# Fitting a nanobody to a HAD-IA family hydrolase

A surface that mixes exposed hydrocarbon with charged groups poses two chemical problems. A binder must cover the nonpolar patches closely enough to displace water, while leaving nearby charges either solvated or paired. The site considered here, on a HAD-IA family hydrolase from Actinomycetes, is such a surface: largely helical, with leucines and alanines lying among arginines and acidic residues.

Target sequence: MTGAAPDLRVTGVSPEAVVFDCDGVLVDSEPLSNAIFAQVITEEGLLTTFEDSVRLYLGRSNAESAAQIEAALGRPLRTDLIGEYERRAAAAFCKELTAVPGVRELLDELAAAGTPRCVASSGTPEEIALRLEITRLGHYFGDHVYSASMVPRGKPEPELFLHAAAQLGVDPAQCVLIEDSRYGVRGGKAAGMTVIGMAALVSAEDLRAAGADHVVDEMPQVRKLLGL

Starting nanobody (VHH): QVQLQESGGGLVQAGGSLRLSCAVSGITVSDYDVYWYRQAPGKQRELVAIIETDGFTNYADSAKGRFTISRDNTKNTVYLQMDNLKPEDTAVYYCNAFRGRKSYWGQGTQVTVSS

The predicted pose of the binder on its target:
Amino acid sequence: MTGAAPDLRVTGVSPEAVVFDCDGVLVDSEPLSNAIFAQVITEEGLLTTFEDSVRLYLGRSNAESAAQIEAALGRPLRTDLIGEYERRAAAAFCKELTAVPGVRELLDELAAAGTPRCVASSGTPEEIALRLEITRLGHYFGDHVYSASMVPRGKPEPELFLHAAAQLGVDPAQCVLIEDSRYGVRGGKAAGMTVIGMAALVSAEDLRAAGADHVVDEMPQVRKLLGL
Amino acid sequence: QVQLQESGGGLVQAGGSLRLSCAVSGITVSDYDVYWYRQAPGKQRELVAIIETDGFTNYADSAKGRFTISRDNTKNTVYLQMDNLKPEDTAVYYCNAFRGRKSYWGQGTQVTVSS
């Protein structure tokens, strides 16, 4: 195994499609989401800092996170934890959510090039739709928005990404996935995709350790890797 | 039957060290994410350290640089090495093995750090 993935432009292979995570890649939601999630989990009885939320839940679906929280508590949830998180998050997003800097420019360039693209997210269809509506990114994707709720198992299992590639009609080996979570990176590699990790709340070191082929911290670097 | 047994706790002076063990039977420990949690009297349970199935480790901020989680697959055991202990580390320490929706807990081992 080589120590680094080849440059897509140098190999003569360009991506046939680009698969985008939503949170932390398209929309700058993760600071707000993790602060709120940590708060509601602590209110349920499991002391959880912002950093704990990032370590444990970033990149996972709410359903999977709830199961993990119950396991950590040793009992069923006593509150509507997910519902309360969703209510607080929606209110915060309506006030503060913005697109990740540079992502609109990347999407414009992909659209101009005719490169197929989709969203593959651990969020529910409703959560993804709200985020895309607030940031006005939905028109780049049309119906190509895929949720962990559409597959038996979410990240880090490859099923979401394999589903996305199948819906786009492309070989996963010809897809580039852009992700900001360890679980998403692992899932994308398990699906056979080239993965670009966006280092923000999760460190570049952790994204590389999860298997990311390239790690960057801003969108112009992604555009460069894609030959745009 | 799955069983997790913590050991290695005790009384130690501030600045000292302890090594906790979580001996596991009934499952292969490397197939599970394993967590150390702690809970002091009157406090909420809190994360200390994680070792995931692929060997990835991470630590709560209070533990970083002082605690080390490790796994010995031949002994089916996970360890927490705790160095430079402080009175605020006093708690019952629990190990938890989690995969999918399956969760197994140990009974806990008491760590008491005197000033």
């Amino acid at each position: 195994m080589t120590g680094a993935a080849p440059d897509l432009r140098v190999t003569g292979v360009s991506p046939e499609a680009v698969v985008f995570d939503c949170d932390g890649v398209l929309v700058d939601s993760e600071p707000l989401s993790n602060a709120i999630f940590a708060q509601v989990i602590t209110e349920e009885g499991l002391l959880t800092t912002f950093e704990d939320s990032v370590r444990l839940y970033l990149g996972r679906s709410n359903a999977e996170s709830a199961a993990q929280i119950e396991a950590a508590l040793g009992r069923p949830l006593r509150t509507d934890l997910i519902g309360e998180y969703e209510r607080r998050a929606a209110a915060a997003f309506c006030k503060e959510l913005t697109a990740v800097p540079g992502v609109r420019e990347l999407l414009d360039e992909l659209a101009a090039a005719g490169t197929p693209r989709c969203v593959a997210s651990s969020g529910t269809p409703e959560e993804i739709a709200l985020r895309l509506e607030i940031t006005r990114l939905g028109h780049y994707f049309g119906d190509h928005v895929y949720s962990a709720s559409m597959v038996p198992r979410g990240k880090p299992e490859p099923e979401l990404f394999l589903h996305a590639a199948a819906q786009l009609g492309v070989d996963p080996a010809q897809c580039v996935l852009i992700e900001d979570s360890r679980y998403g990176v692992r899932g994308g590699k398990a699906a056979g995709m080239t993965v670009i990790g966006m280092a923000a709340l999760v460190s570049a070191e952790d994204l590389r350790a999860a298997g990311a082929d390239h790690v960057v911290d801003e969108m112009p670097q992604v555009r460069k890797l894609l030959g745009l | 039957q799955v069983q997790l047994q913590e050991s290695g706790g005790g009384l130690v002076q501030a600045g000292g060290s302890l090594r906790l063990s979580c001996a596991v039977s009934g499952i292969t420990v490397s197939d599970y994410d394993v967590y150390w949690y702690r809970q002091a009297p009157g406090k909420q349970r809190e994360l200390v350290a994680i070792i995931e199935t692929d060997g990835f480790t991470n630590y709560a901020d209070s533990a970083k640089g002082r605690f080390t989680i490790s796994r010995d697959n031949t002994k089916n055991t996970v360890y927490l090495q705790m160095d430079n202990l402080k009175p605020e580390d006093t708690a019952v320490y629990y190990c938890n093995a989690f995969r999918g929706r399956k969760s197994y807990w140990g009974q806990g081992t008491q760590v008491t750090v005197s000033s």

All structures and outcomes below are computational predictions, judged at the interface, and none is measured. Residues are numbered sequentially along each chain, not by an antibody scheme. Target residues are always labelled as such, and all others belong to the binder. Each design is made from the incumbent, the best design so far, and its edits carry forward only if it replaces that incumbent.

## The CDR3 and CDR2 loops

The G100D design, edited in CDR3, is built from the starting nanobody and is predicted to be the stronger binder. Neither glycine nor aspartate makes a steady target contact here, but the neighbouring R101 now rests against target A67. Aspartate allows fewer backbone conformations than glycine, so the benefit may come indirectly, through the shape of the loop. This design becomes the incumbent.

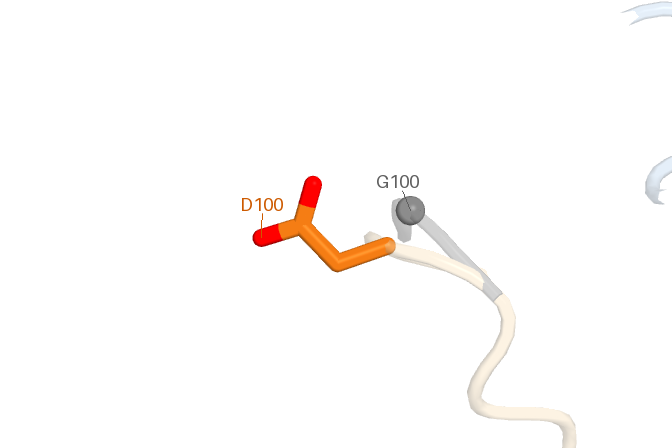
G100D, with the old side chain in gray and the new in orange; target residues, blue in close-ups, are too distant to be drawn here. Here and below, any dashes link polar atoms that lie close in one sampled model; the discussion ignores those that don't recur across predictions.

F56L, in CDR2, makes predicted binding weaker. The phenylalanine ring lies against target R182 and D206, whereas leucine loses both and only grazes target A209. A flat aromatic face can cover an arginine side chain in a way that a branched aliphatic group probably cannot. F56 stays.

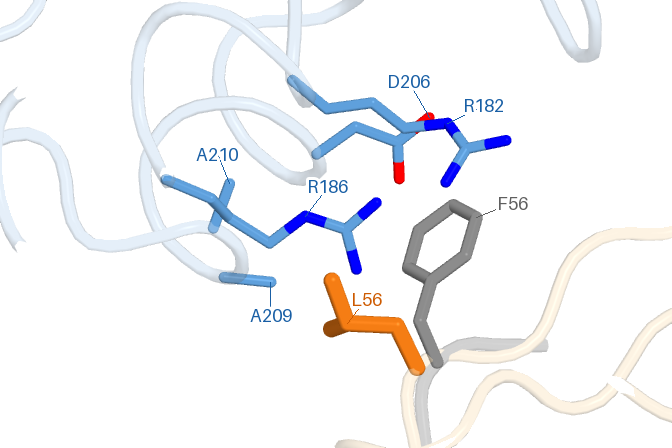
F56L beside target R182, D206 and A209.

With F98Y, in CDR3, the modelled grip on the target is tighter than before. Phenylalanine contacts target A67, Q68 and A71 along one helix, and tyrosine retains Q68 and A71. The added hydroxyl finds no evident hydrogen-bond partner on the target, so the contacts do not explain the gain. Y98 joins D100 in the incumbent.

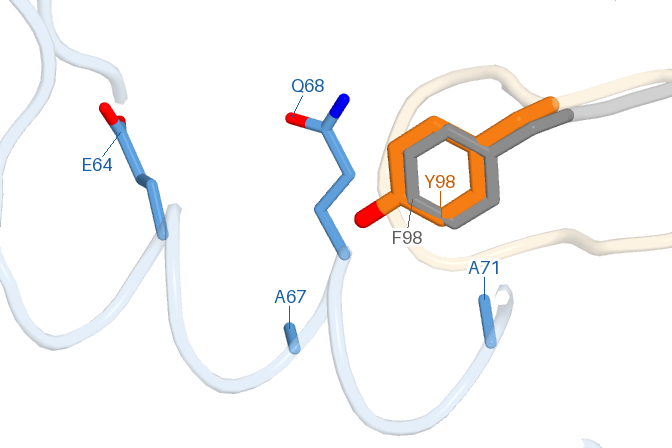
F98Y beside target E64, A67, Q68 and A71.

Following R101K, also in CDR3, the nanobody is expected to bind more weakly. Both side chains are positive, and both lie against target A67. The broad guanidinium group of arginine may fit or support the loop better, but the contacts show no clear difference. R101 is retained.

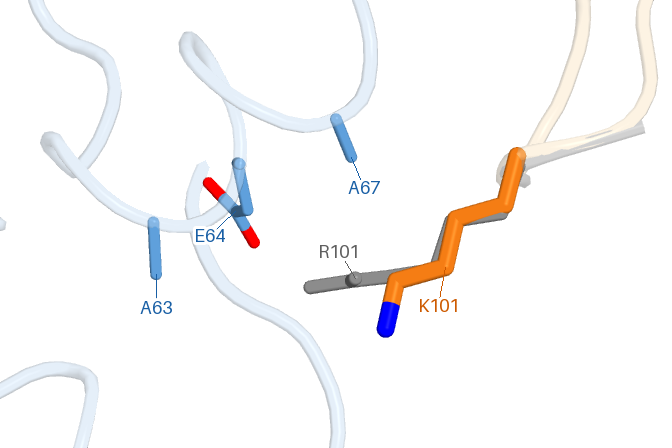
R101K near target A63, E64 and A67.

When F56M and R101K are made together, predicted binding drops sharply. Methionine reaches target R182 and A209 but gives up target D206, and lysine now scarcely meets target A67. Because R101K alone costs less on the same incumbent, F56M probably adds to the loss, consistent with a preference for a ring at position 56. Neither edit is kept.

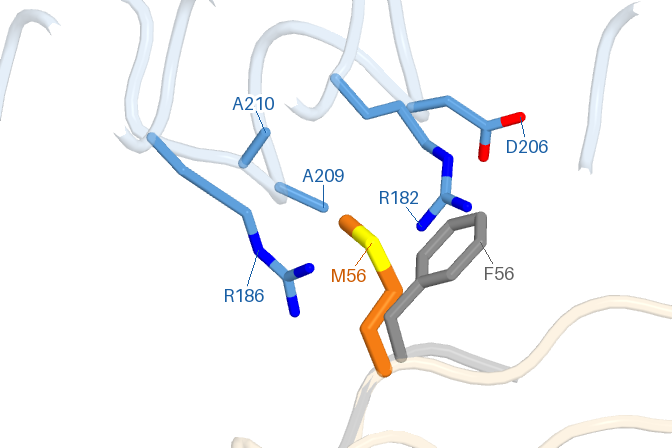
F56M beside target R182, D206 and A209.

## The surface facing target L56 and Q68

The interaction made by the Y35I design, edited in CDR1, loses much of the incumbent's computed strength. Y35 does two jobs, covering target L56 and forming a hydrogen bond with target Q68. Isoleucine is shorter, has no polar side-chain group and only brushes target Q68. Elsewhere, E52 gains a hydrogen bond to target Y183 and D54 settles against target R186, but these apparently cannot compensate. Y35 stays.

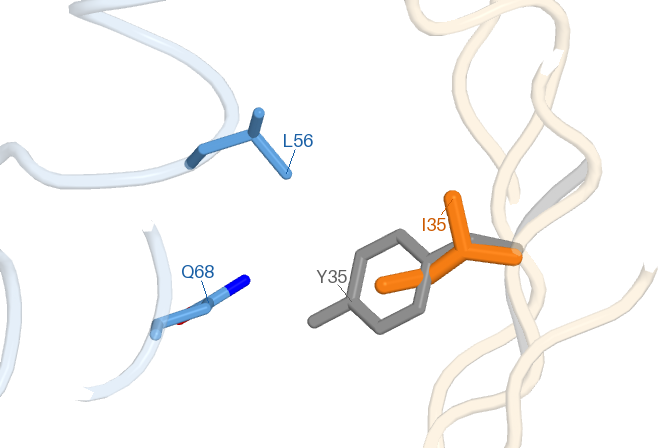
Y35I beside target L56 and Q68.

The Y98T design, built from the same incumbent, is predicted to be by far the weaker binder. Tyrosine rests on target Q68 and A71, but with threonine the complex cannot be modelled reliably, so no new contacts can be assigned. A small polar side chain plausibly leaves too much of the helix uncovered. The edit is discarded.

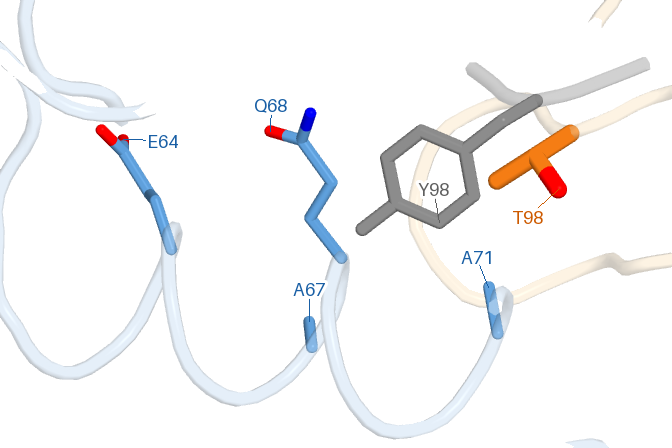
Y98T with target E64, A67, Q68 and A71.

Y98I makes predicted binding much weaker. Again, no trustworthy bound arrangement replaces the tyrosine's contacts with target Q68 and A71. Isoleucine is nonpolar, so hydrophobicity alone seems insufficient. Like threonine, it branches close to the backbone and lacks the broad face shared by tyrosine and phenylalanine. The incumbent is unchanged.

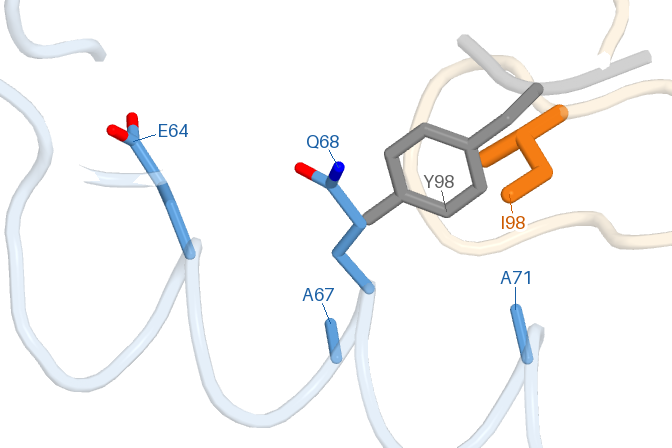
Y98I with target E64, A67, Q68 and A71.

With Y35V and the CDR2 edit I50E together, the modelled grip is far looser than before. In the incumbent, Y35 and I50 both cover target L56, while the edited binder cannot be placed with confidence. Valine cannot supply the hydrogen bond to target Q68, and glutamate would bring a charge against a leucine. Either could be costly, and this design does not separate them. Both are dropped.

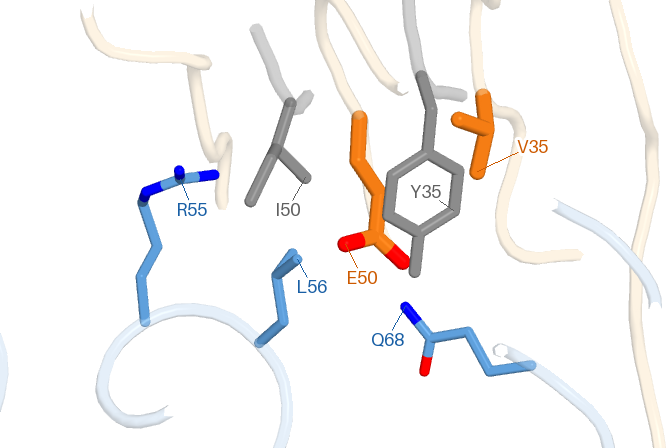
Y35V and I50E with target R55, L56 and Q68.

## CDR2 and the target's arginines

Following N58D, in CDR2, the nanobody is predicted to bind more strongly. Asparagine lies against target R55 and hydrogen-bonds to it. Aspartate, nearly identical in shape, preserves the packing and forms a salt bridge, which probably outweighs its proximity to the negative target D206. The hydrogen bond from E52 to target Y183, seen in the starting design, also returns. The incumbent now carries D58, Y98 and D100.

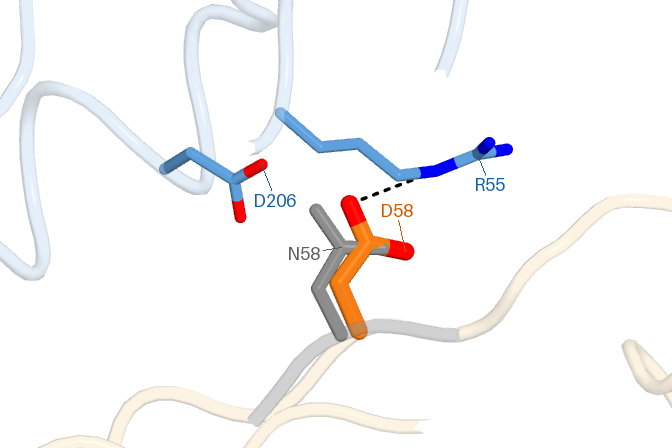
N58D with target R55 and D206.

With T53D, predicted binding stays about where it was. Threonine hardly reaches target R186, whereas aspartate forms a salt bridge with it, and D54 gains one with target R182. However, R99 now lies near the like charge of target R186. That repulsion, or the cost of stripping water from a carboxylate, may cancel the benefit, so an added salt bridge need not improve a design. T53 stays.

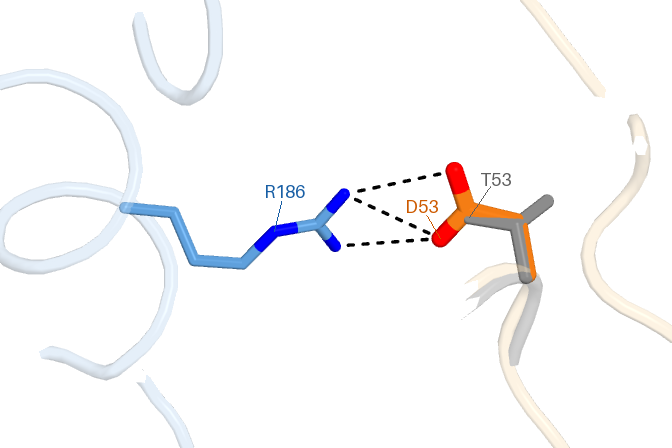
T53D beside target R186.

The interaction made by the design combining I50V and D58N is computed to be much weaker than the incumbent's. Valine, one carbon smaller than isoleucine, makes only glancing contact with target L56, and Y35 loses its hold on that leucine as well. Asparagine still touches target R55 but cannot form the salt bridge. Packing and charge pairing thus suffer together, and a new contact between framework D61 and target E51 does not rescue the design. Neither edit is carried forward.

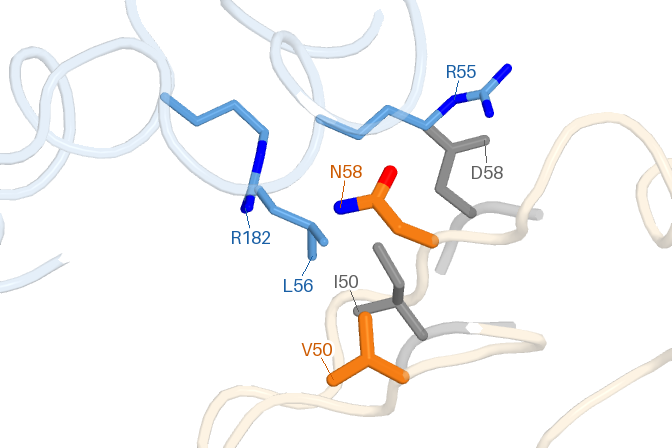
I50V and D58N with target R55, L56 and R182.

The F56D design is built from the incumbent and is predicted to be a far weaker binder. The ring that covers target R182 and D206 gives way to a carboxylate close to the target's negative D206. I50 gains contact with target R55, but E52 loses its hydrogen bond to target Y183 and S103 leaves target A71. Lost packing, compounded by repulsion, is the likely cause. F56 is retained.

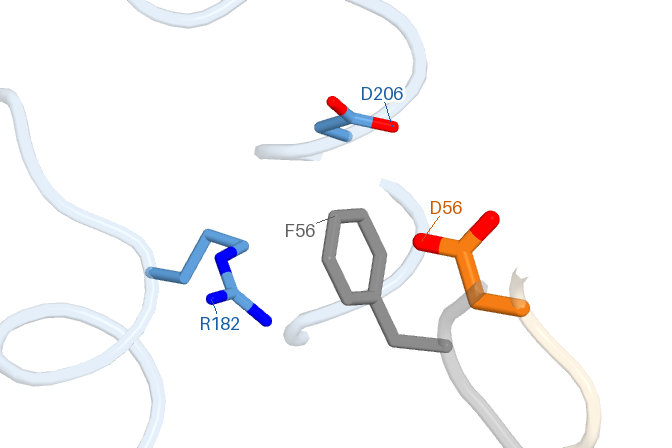
F56D beside target R182 and D206.

Together, I50N and Y59F make predicted binding much weaker. The polar asparagine only skims target R55 and L56, where isoleucine sits against the leucine. Position 59, also in CDR2, hydrogen-bonds to target R55 through its backbone, so that bond survives removal of the hydroxyl. The contacts point toward position 50, although neither edit is tested alone. The incumbent stands.

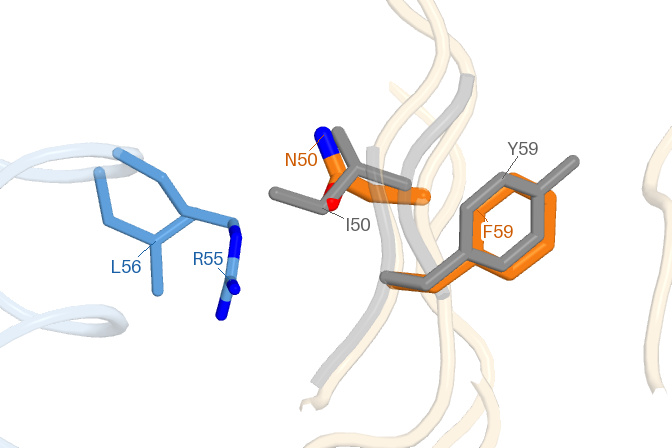
I50N and Y59F beside target R55 and L56.

With I50T and D54N, the computed grip is far looser than before. Threonine makes no lasting contact with target L56. Neutral asparagine gives up the salt bridge from D54 to target R186, and the hydrogen bond from E52 to target Y183 disappears too. The loss cannot be apportioned between these two CDR2 edits, and both are discarded.

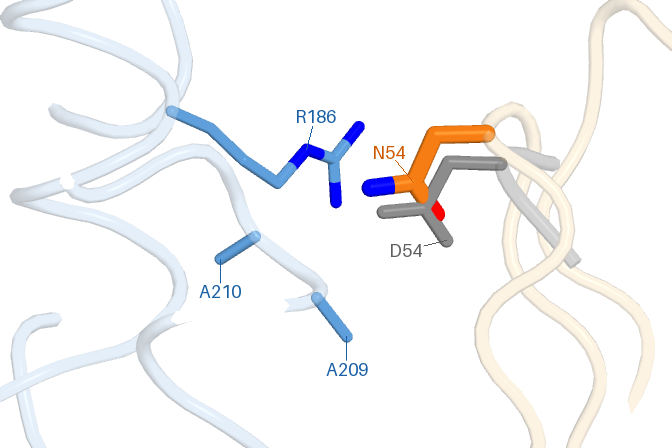
D54N near target R186, A209 and A210.

## CDR3 against the helix bearing target A71

Following Y98F and S103G, the nanobody is predicted to bind more strongly. The ring at position 98 shifts from target Q68 and A71 to target A67 and Q68. Glycine largely relinquishes the serine's contact with target A71, and N96 now meets that alanine.

Farther away, R45 gains a hydrogen bond to the backbone of target L73, T53 gains one to target R186, and D58 no longer lies close to target D206. In exchange, R101 leaves target A67 and W105 loses its hydrogen bond to the backbone of target A71. Glycine may let the loop reseat, but neither edit is isolated in this background. Since tyrosine is preferred while S103 is present, the better ring may depend on its neighbours. Both edits are kept.

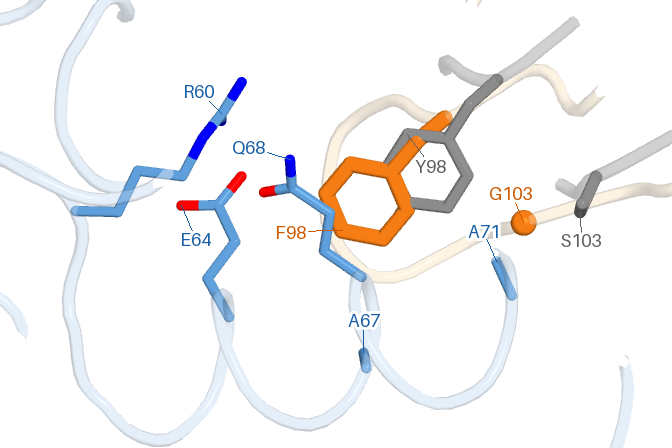
Y98F and S103G with target R60, E64, A67, Q68 and A71.

## The whole interface

This last design is the best overall, and its predicted binding is far stronger than that of the starting nanobody, with a confidently modelled interface. It carries N58D, G100D and S103G, position 98 having returned to phenylalanine.

Final sequence: QVQLQESGGGLVQAGGSLRLSCAVSGITVSDYDVYWYRQAPGKQRELVAIIETDGFTDYADSAKGRFTISRDNTKNTVYLQMDNLKPEDTAVYYCNAFRDRKGYWGQGTQVTVSS

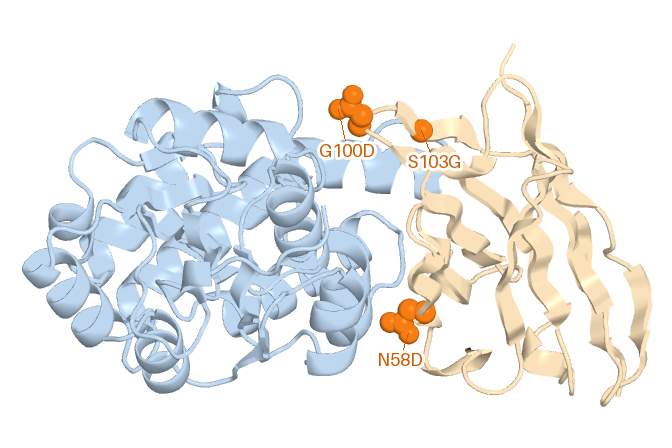
The final complex, with the target in pale blue, the binder in pale orange and side chains that differ from the start as orange spheres.

The predictions favor close coverage of the target's helices: tyrosine at position 35 for target L56 and Q68, phenylalanine at 56 for target R182 and D206, and an aromatic ring at 98 beside target Q68. Isoleucine at 50 appears to suit target L56, although every replacement is accompanied by another edit. Framework Y37, Q44, R45, E46, L47 and W105 extend the contact surface but are untested.

Around this packing, the favored design pairs acids with arginines: D58 and D61 with target R55, E52 with target R182 and R186, and D54 with target R186. Of these, only D58 has a benefit shown by a single edit. In CDR3, the predictions favor aspartate at 100, arginine over lysine at 101, and glycine at 103 together with F98.

They disfavor replacing the rings at 35, 56 or 98 with nonaromatic side chains, placing an acid at 56 and, less certainly, making position 50 smaller or polar. Negative charge seems most useful where it meets a target arginine while preserving the packing already there.